# Variants of an antibody Fv against 6-carboxy-5,6,7,8-tetrahydropterin synthase

The target was bacterial 6-carboxy-5,6,7,8-tetrahydropterin synthase.

Target sequence (residues unprefixed): MYYVTKRLEISAAHRLDLSYESKCTSMHGHNWIITVHCRAEELNADGMVVDFTDIKRTVLGALDHRCLNDILPFNPTAENIARWICDNVEHCYRVDVRESEGNTASYEKDL

Starting Fv (heavy chain H: and light chain L:, each numbered sequentially): VH: QVQLVQSGAEVKKPGASVKVSCKASGYTFADYFMHWVRQAPGQGLEWMGYILPYALIIKYNEKFKGKATMTSDTSASTAYMELSSLRSDDTAVYYCARLGTRSDKRAYWGQGTTVTVSS VL: DIVMTQSPSTLSASVGDRVTITCKASQSVDYYLAWYQQKPGKAPKLLISDASSLQSGVPSRFSGSGSGTEFTLTISSLQPDDFATYFCQQYDVSPVTFGQGTKLEIK

Predicted complex (target, then binder):
Amino acid sequence: MYYVTKRLEISAAHRLDLSYESKCTSMHGHNWIITVHCRAEELNADGMVVDFTDIKRTVLGALDHRCLNDILPFNPTAENIARWICDNVEHCYRVDVRESEGNTASYEKDL
Amino acid sequence: QVQLVQSGAEVKKPGASVKVSCKASGYTFADYFMHWVRQAPGQGLEWMGYILPYALIIKYNEKFKGKATMTSDTSASTAYMELSSLRSDDTAVYYCARLGTRSDKRAYWGQGTTVTVSS
Amino acid sequence: DIVMTQSPSTLSASVGDRVTITCKASQSVDYYLAWYQQKPGKAPKLLISDASSLQSGVPSRFSGSGSGTEFTLTISSLQPDDFATYFCQQYDVSPVTFGQGTKLEIK
């Protein structure tokens, strides 16, 4: 099994639909740290699990400098952002999303 | 006034290809996912995939990989879906749709394009 | 893939009846569920999003409820315009999947 990891930073805004009032129910932004974990049993024709530039294009192309509420059909929590990225990156099995220092959510596909 | 207007009905023979168009108006075409959904006669709705024109992000339902090819032309605000190596079981109505997001929970559907594959 | 199973497949009812259509997901979809109405030869029309949020312009006789794996669409007093096919759709997990449909017919 071959493994690759790509760490990215994006700047994005979101607001959350919550059952209670908080500052999170208003539009606000973060510098998000995103770590994308991919694996494959066999390498592609170029000797890679997945091209790091494809990971970067997908994550930044969709999310960077965007309001996530304009993109996602579900509440854009760090957990849901992690799942969305994992679903949209080829060979991805885990995504970590850090919204702020000390606040990290992760999504991992079943093995 | 979001509108999605699709190309007209097509009758094709097995083995041919068809390219369906979906012209968008009333919003910034490149900024939103465009979905494709098919409906075989008398059947339910089946998601084929989506495209985000802004970043050229495309995701196919695995069932349609190799059958469908999604593209877009941002300057024409038009999405395309091409079906290759047509068979009779590709006979269906094909819809484009802009489905809901958190900021706009409405759904906008094209009128559908009937593709008929017969010998 | 998340399998969405509707029941019943066909429902016969009269104007004025209260009808209920159910949708069961093969795993939790939280509240990320939509209900559509489709008439012959027409594109689907969104009625309800987020399991219970009624779309603008949709009559108040339509309501939705549920979360997780079980959801219902209710029409409190059936009108002639309501005879159609109804679909549920989950948008929690890729790929997006639809129920097989419930055809609501005049009795």

All structures and outcomes were computed rather than measured, and real binding may differ.

## Mutant 1

With arginine in place of H:Tyr54, threonine in place of H:Arg102 and lysine in place of H:Ser103, predicted binding stayed about flat, and the starting design was kept. H:Thr102 lost the salt bridge to Asp17 but retained the backbone hydrogen bonds to Asn69 and Leu72. H:Lys103 turned a hydrogen bond with Asp70 into a salt bridge. H:Arg54 added a hydrogen bond to the Gly61 backbone but approached the similarly charged Arg66. Gains and losses may have cancelled.

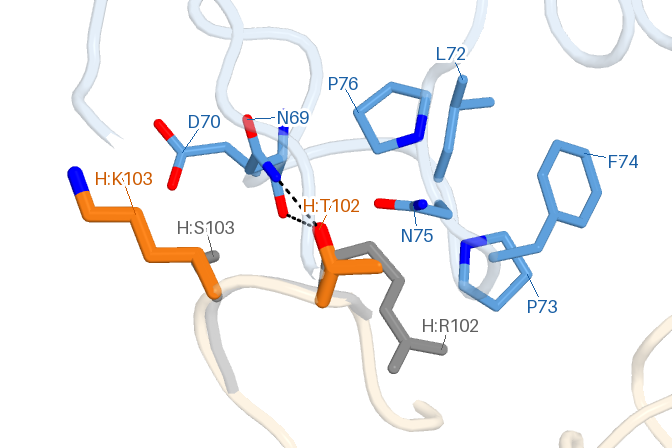
Threonine in place of H:Arg102 and lysine in place of H:Ser103, with old side chains gray, new ones orange and target residues, including Asn69, Asp70 and Leu72, blue. Only one of the repeated predictions is pictured each time, with dashes for its possible hydrogen bonds; the description keeps to bonds found in a majority of the models.

## Mutant 2

Note on histidine in place of H:Lys59: predicted binding fell sharply, and the replacement was dropped. This CDR-H2 lysine had hydrogen-bonded to the Asp87 backbone. The mutant could not be placed reliably on the target. Histidine, shorter and usually neutral, may have been unable to reach that backbone.

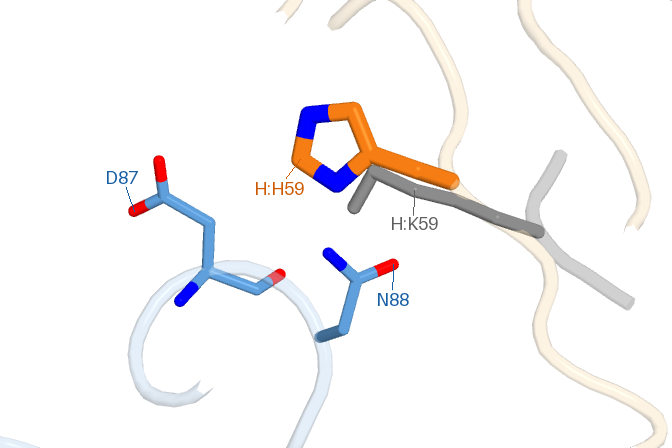
Histidine in place of H:Lys59, beside target Asp87 and Asn88.

## Mutant 3

Valine in place of H:Ile57 seemed to help predicted binding, giving the best design so far. Isoleucine had rested against Thr58 and Ala62, in a helical part of the target; valine met Thr58 and Gly61. Elsewhere, L:Ser94 gained hydrogen bonds to Asp87 and Asn88, while H:Tyr54 eased away from Gly61. The smaller hydrophobic side chain perhaps let the Fv settle differently.

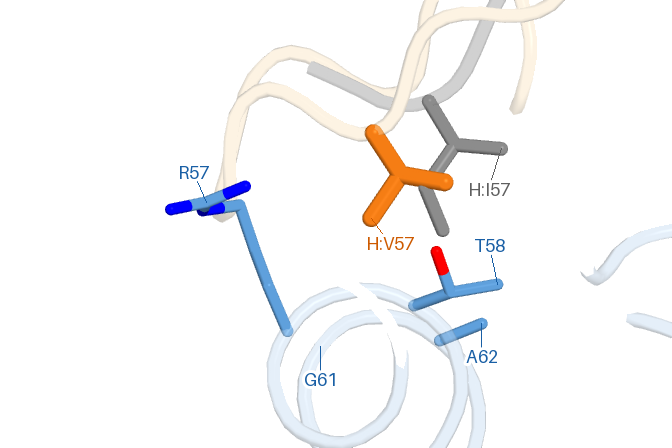
Valine in place of H:Ile57, with target Arg57, Thr58, Gly61 and Ala62.

## Mutant 4

Binding was modelled for isoleucine in place of both H:Leu52 and H:Ala55, plus tyrosine in place of L:Ser94, and the result was a large loss relative to mutant 3. The original residues had contacted Ala62, Gly61 and the Asp87–Asn88 pair, respectively. No dependable arrangement of the complex emerged. Extra bulk or altered branching could have crowded these sites, but no single replacement could be blamed, and none was kept.

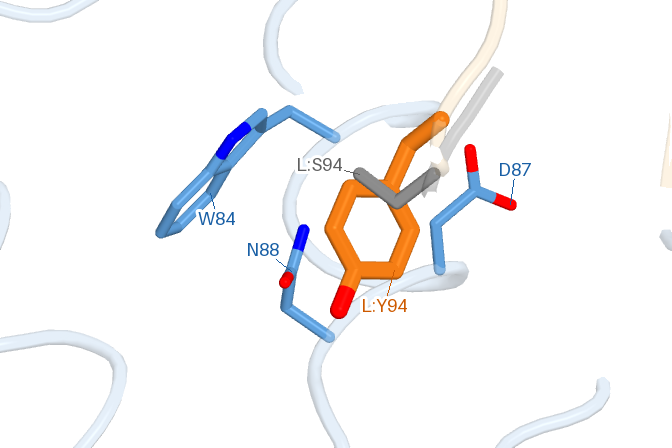
Tyrosine in place of L:Ser94, laid onto the earlier design's pose near target Trp84, Asp87 and Asn88.

## Mutant 5

As a variant of the best design so far, the Fv with threonine in place of H:Phe33 and tyrosine in place of L:Asp92 was a far weaker predicted binder and was set aside. H:Phe33 had lain against Ile71 and Trp84, and L:Asp92 had formed a salt bridge with Arg83. The mutant's position was too uncertain to assign contacts. Loss of the phenylalanine ring was a plausible cause, though this pair did not isolate it.

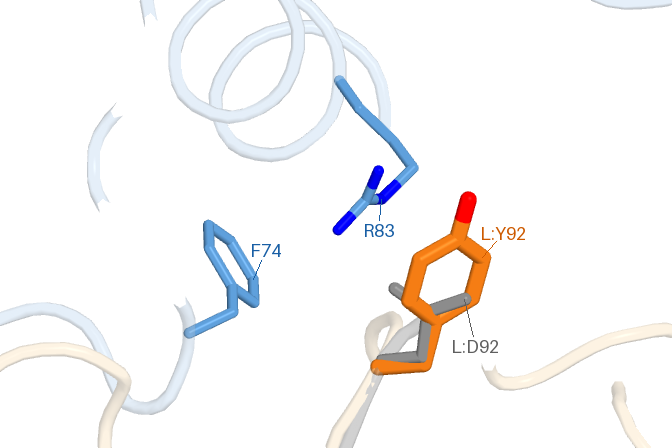
Tyrosine in place of L:Asp92, laid onto the earlier design's pose near target Phe74 and Arg83.

## Mutant 6

When arginine was put in place of H:Tyr54 and valine in place of L:Tyr91, predicted binding went up, and both were carried forward. H:Tyr54 had only grazed Gly61; arginine hydrogen-bonded to its backbone and lay against Arg66 despite their like charges. L:Val91 kept tyrosine's contact with Pro73, while L:Ser94 lost its hydrogen bonds to Asp87 and Asn88. The arginine's reach may have helped, but the credit could not be divided.

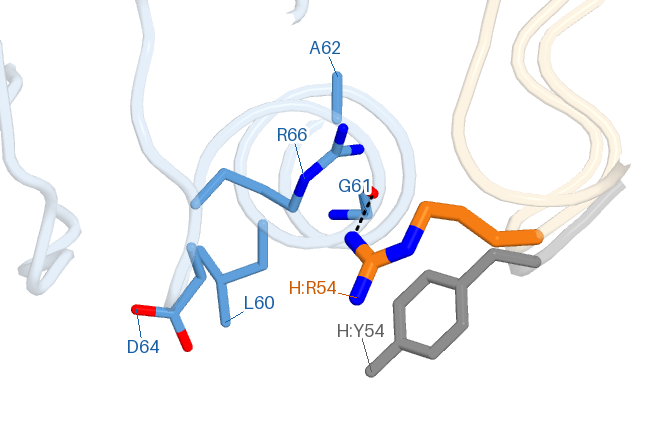
Arginine in place of H:Tyr54, with target Gly61, Asp64 and Arg66.

## Mutant 7

Note on leucine in place of L:Asp92: computed binding rose, making this the best design so far. The CDR-L3 aspartate had held Arg83 through a salt bridge and a backbone hydrogen bond. Leucine instead nestled against Phe74 and Arg83, and L:Val93 also met Arg83. H:Arg54 lost its packing with Arg66, as did H:Ser103 with Asn69. Exposed salt bridges compete with water, so covering an aromatic ring and an arginine's hydrocarbon stem may have been worth more.

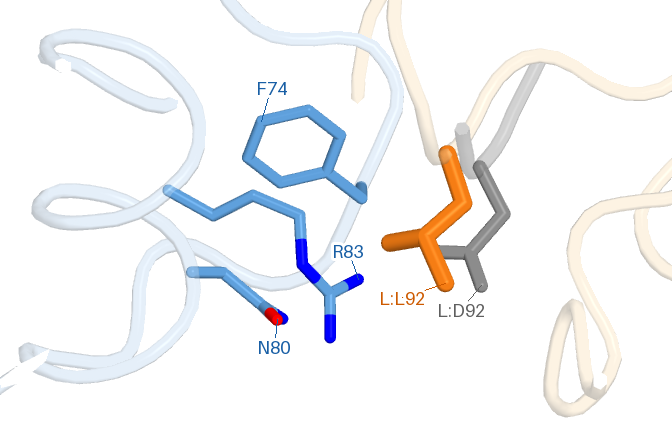
Leucine in place of L:Asp92, with target Phe74, Asn80 and Arg83.

## Mutant 8

Tryptophan in place of H:Asp31, together with glycine in place of H:Tyr50, seemed to hurt predicted binding badly, and neither was kept. H:Trp31 preserved the backbone hydrogen bond to Arg66. H:Gly50 lost tyrosine's hydrogen bonds to Trp84 and Asn88, and H:Leu56 lost its backbone bond to Arg57. Glycine may have loosened the base of CDR-H2, or the bulky tryptophan may have fitted poorly.

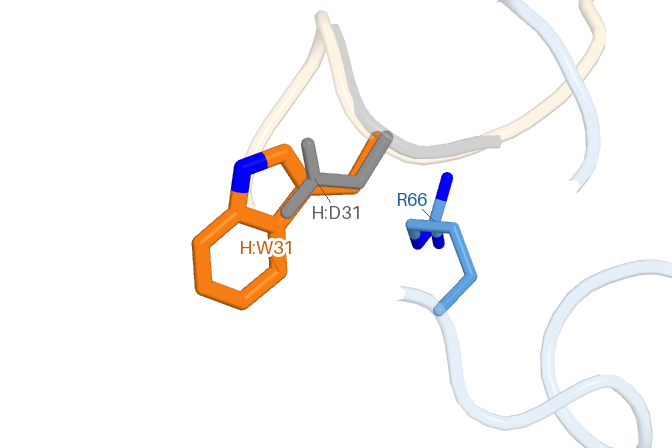
Tryptophan in place of H:Asp31, beside target Arg66.

## Mutant 9

Binding was computed for asparagine in place of H:Tyr50, tyrosine in place of L:Val91 and threonine in place of L:Val93, and the result was a gain over mutant 7. All three were carried forward. H:Asn50 made no lasting target contact, the restored L:Tyr91 sat against Pro73 as valine had, and L:Thr93 only brushed Arg83 and Asp87 where valine had pressed on Arg83. These contacts did not explain the gain, but suggested that the H:Tyr50 hydrogen bonds to Trp84 and Asn88 were dispensable.

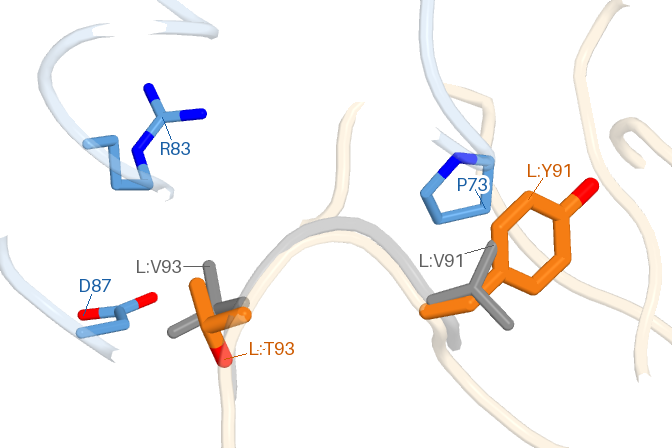
Tyrosine in place of L:Val91 and threonine in place of L:Val93, with target Pro73, Arg83 and Asp87.

## Mutant 10

As a variant of mutant 9, the Fv with threonine in place of H:Phe33 was a much weaker predicted binder and was discarded. It found no well-defined position on the target. This time the CDR-H1 replacement stood alone, so it was sufficient for the loss. A small polar side chain probably could not cover the hydrophobic surface of Ile71 and Trp84 as the ring had.

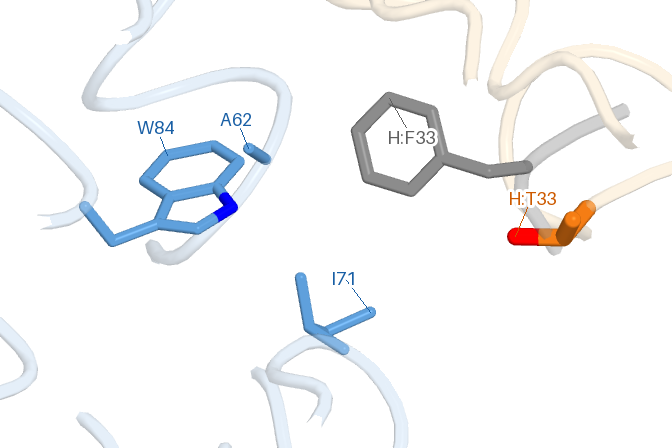
Threonine in place of H:Phe33, with target Ala62, Ile71 and Trp84.

## Mutant 11

When lysine was put in place of H:Ser103, predicted binding stayed roughly level, and mutant 9 remained the best design so far. Lysine kept the backbone-to-backbone hydrogen bond with Asn69 and the packing against Asp70, but lost serine's other hydrogen bonds to them. H:Lys59 gained a salt bridge to Glu90. The main chain appeared to matter more here than the hydroxyl.

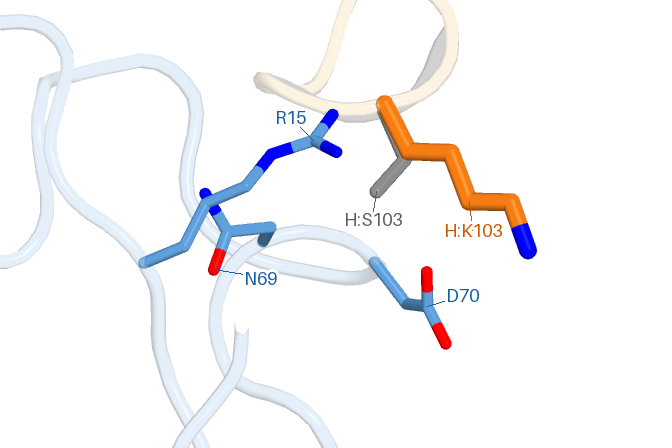
Lysine in place of H:Ser103, with target Arg15, Asn69 and Asp70.

## Mutant 12

Note on glutamine in place of both H:Ile58 and H:Ser103: modelled binding dropped steeply, and the pair was rejected. Neither residue at H:58 made a stable target contact. H:Gln103 hydrogen-bonded to Arg15 and touched Asn69 and Asp70, but lost the backbone pairing with Asn69, while H:Arg102 stopped packing against Pro73. CDR-H3 may have shifted, although an indirect effect of H:Gln58 on CDR-H2 remained possible.

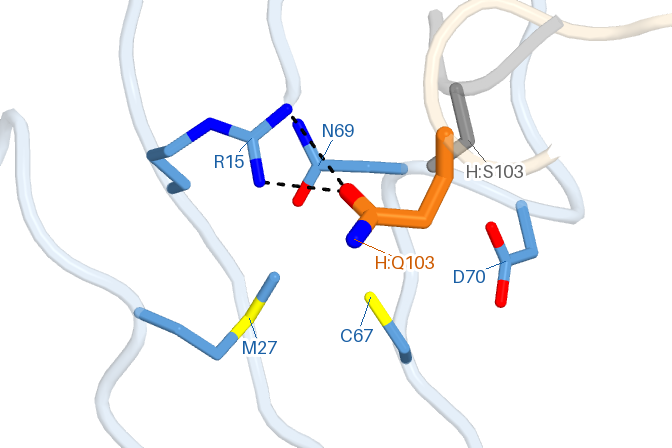
Glutamine in place of H:Ser103, with target residues including Arg15, Asn69 and Asp70.

## Mutant 13

Phenylalanine in place of H:Thr101 seemed to do great harm to predicted binding and was not retained. Threonine had fitted against Asp70 and Ile71, whereas the ring lay on Pro73. Neighbouring H:Arg102 lost its backbone bonds to Asn69 and Leu72 and its packing against Asn75, which L:Tyr32 picked up. The ring was probably too large for threonine's site and displaced the CDR-H3 backbone.

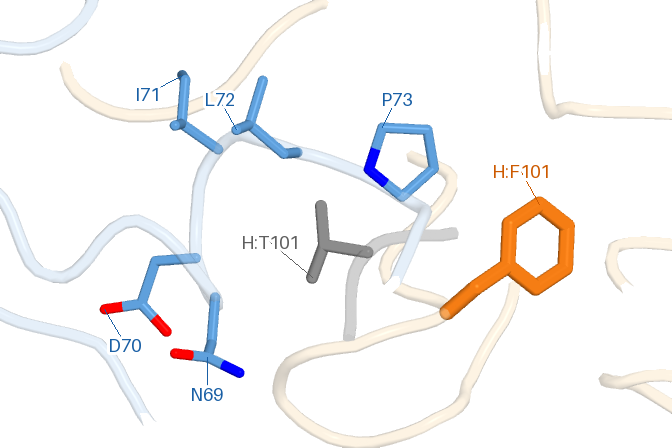
Phenylalanine in place of H:Thr101, with target Asn69 through Pro73.

## Mutant 14

Binding was modelled for glutamine in place of H:Leu52 and glutamate in place of H:Arg54, and the result was a large loss, so both were dropped. Leucine had covered Ala62, and arginine had sat near Arg66. No trustworthy placement was obtained. Although glutamate would in principle complement Arg66, a polar residue over Ala62 may have cost more; the two effects were not separated.

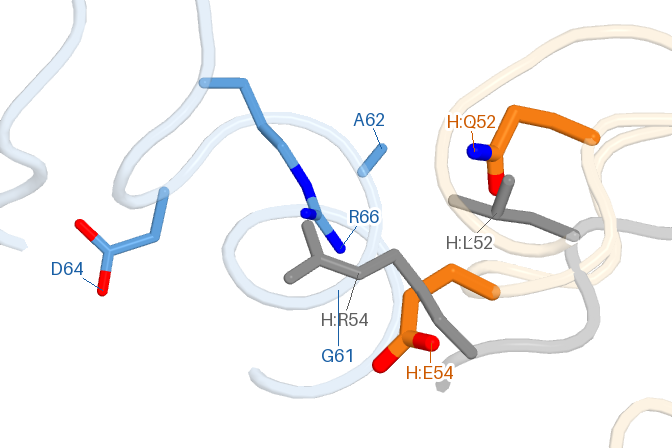
Glutamine in place of H:Leu52 and glutamate in place of H:Arg54, with target Gly61, Ala62, Asp64 and Arg66.

## Mutant 15

As a variant of the best design so far, the Fv with threonine in place of L:Leu92 was predicted to bind about equally well and was not adopted. Threonine still leaned on Arg83 but no longer on Phe74. A new hydrogen bond from L:Tyr32 to Asn80 and a salt bridge from H:Lys59 to Glu90 may have compensated. Covering Phe74 from this position thus appeared optional.

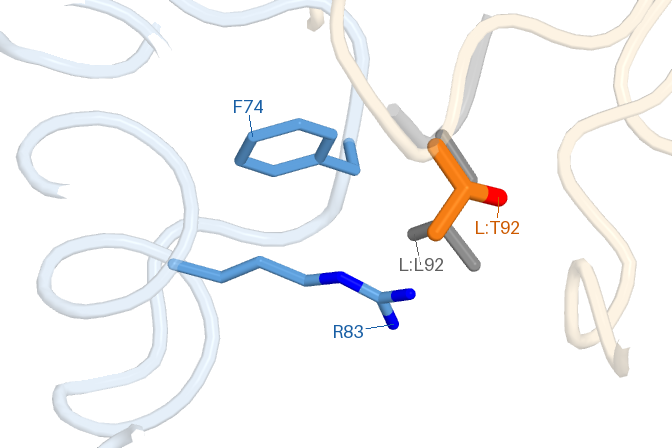
Threonine in place of L:Leu92, with target Phe74 and Arg83.

## Mutant 16

With asparagine in place of H:Arg54 and leucine in place of H:Gly100, predicted binding went far down, and neither replacement was kept. Arginine had lain near Arg66, and glycine had just skimmed Pro73. The modelled complex was too uncertain to show new contacts. Leucine may have crowded CDR-H3 or disfavored a backbone shape open to glycine, but asparagine could also have contributed.

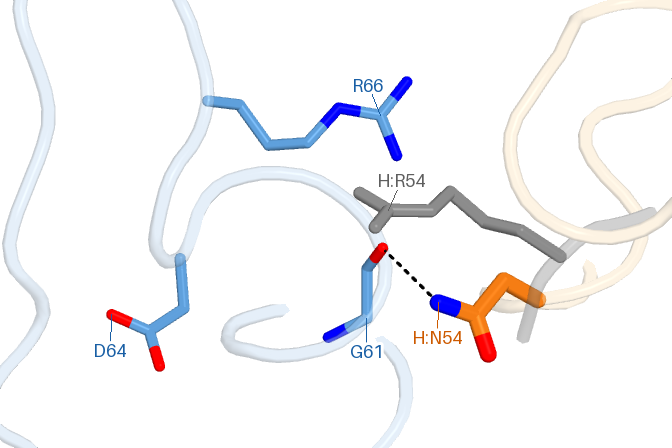
Asparagine in place of H:Arg54, with target Gly61, Asp64 and Arg66.

## Final design and what the predictions favored

Mutant 9 was the overall best, with far better predicted binding than the start. It carried asparagine in place of H:Tyr50, arginine in place of H:Tyr54, valine in place of H:Ile57, leucine in place of L:Asp92 and threonine in place of L:Val93. Its interface was modelled with confidence.

Final sequence: VH: QVQLVQSGAEVKKPGASVKVSCKASGYTFADYFMHWVRQAPGQGLEWMGNILPRALVIKYNEKFKGKATMTSDTSASTAYMELSSLRSDDTAVYYCARLGTRSDKRAYWGQGTTVTVSS VL: DIVMTQSPSTLSASVGDRVTITCKASQSVDYYLAWYQQKPGKAPKLLISDASSLQSGVPSRFSGSGSGTEFTLTISSLQPDDFATYFCQQYLTSPVTFGQGTKLEIK

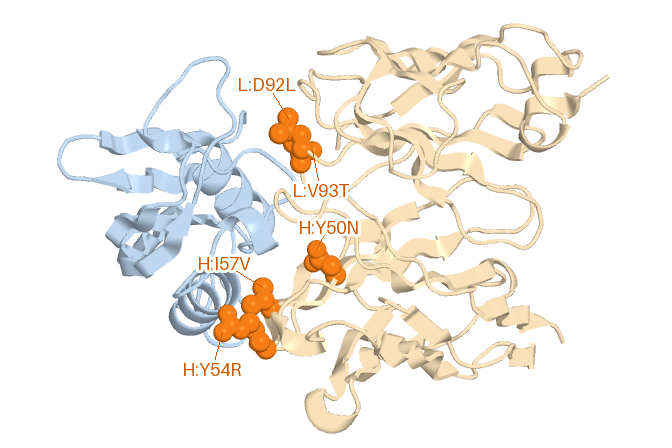
The whole final complex, with the target pale blue, the binder pale orange and side chains that differ from the start as orange spheres.

The predictions favored a CDR-H3 whose backbone paired with target Asn69 and Leu72, supported by compact H:Thr101. H:Arg102 added a salt bridge to Asp17, and H:103 accepted serine or lysine, both of which preserved the pairing.

On the target's helices, they favored aromatic H:Phe33 over Ile71 and Trp84, modest aliphatic side chains at H:52, H:55 and H:57 against Thr58, Gly61 and Ala62, and a long hydrogen-bond donor, H:Lys59, reaching the Asp87 backbone. In the light chain, L:Tyr32 and L:Tyr91 covered Phe74 and Pro73, and an uncharged leucine or threonine at L:92 suited the surface at Arg83.

The clearest things to avoid were threonine at H:33, histidine at H:59 and a bulky ring at H:101, each predicted to be very costly alone. Glycine at H:50, replacements of H:Leu52, leucine at H:100 and glutamine at H:103 fared poorly only in combinations, so the case against each was weaker.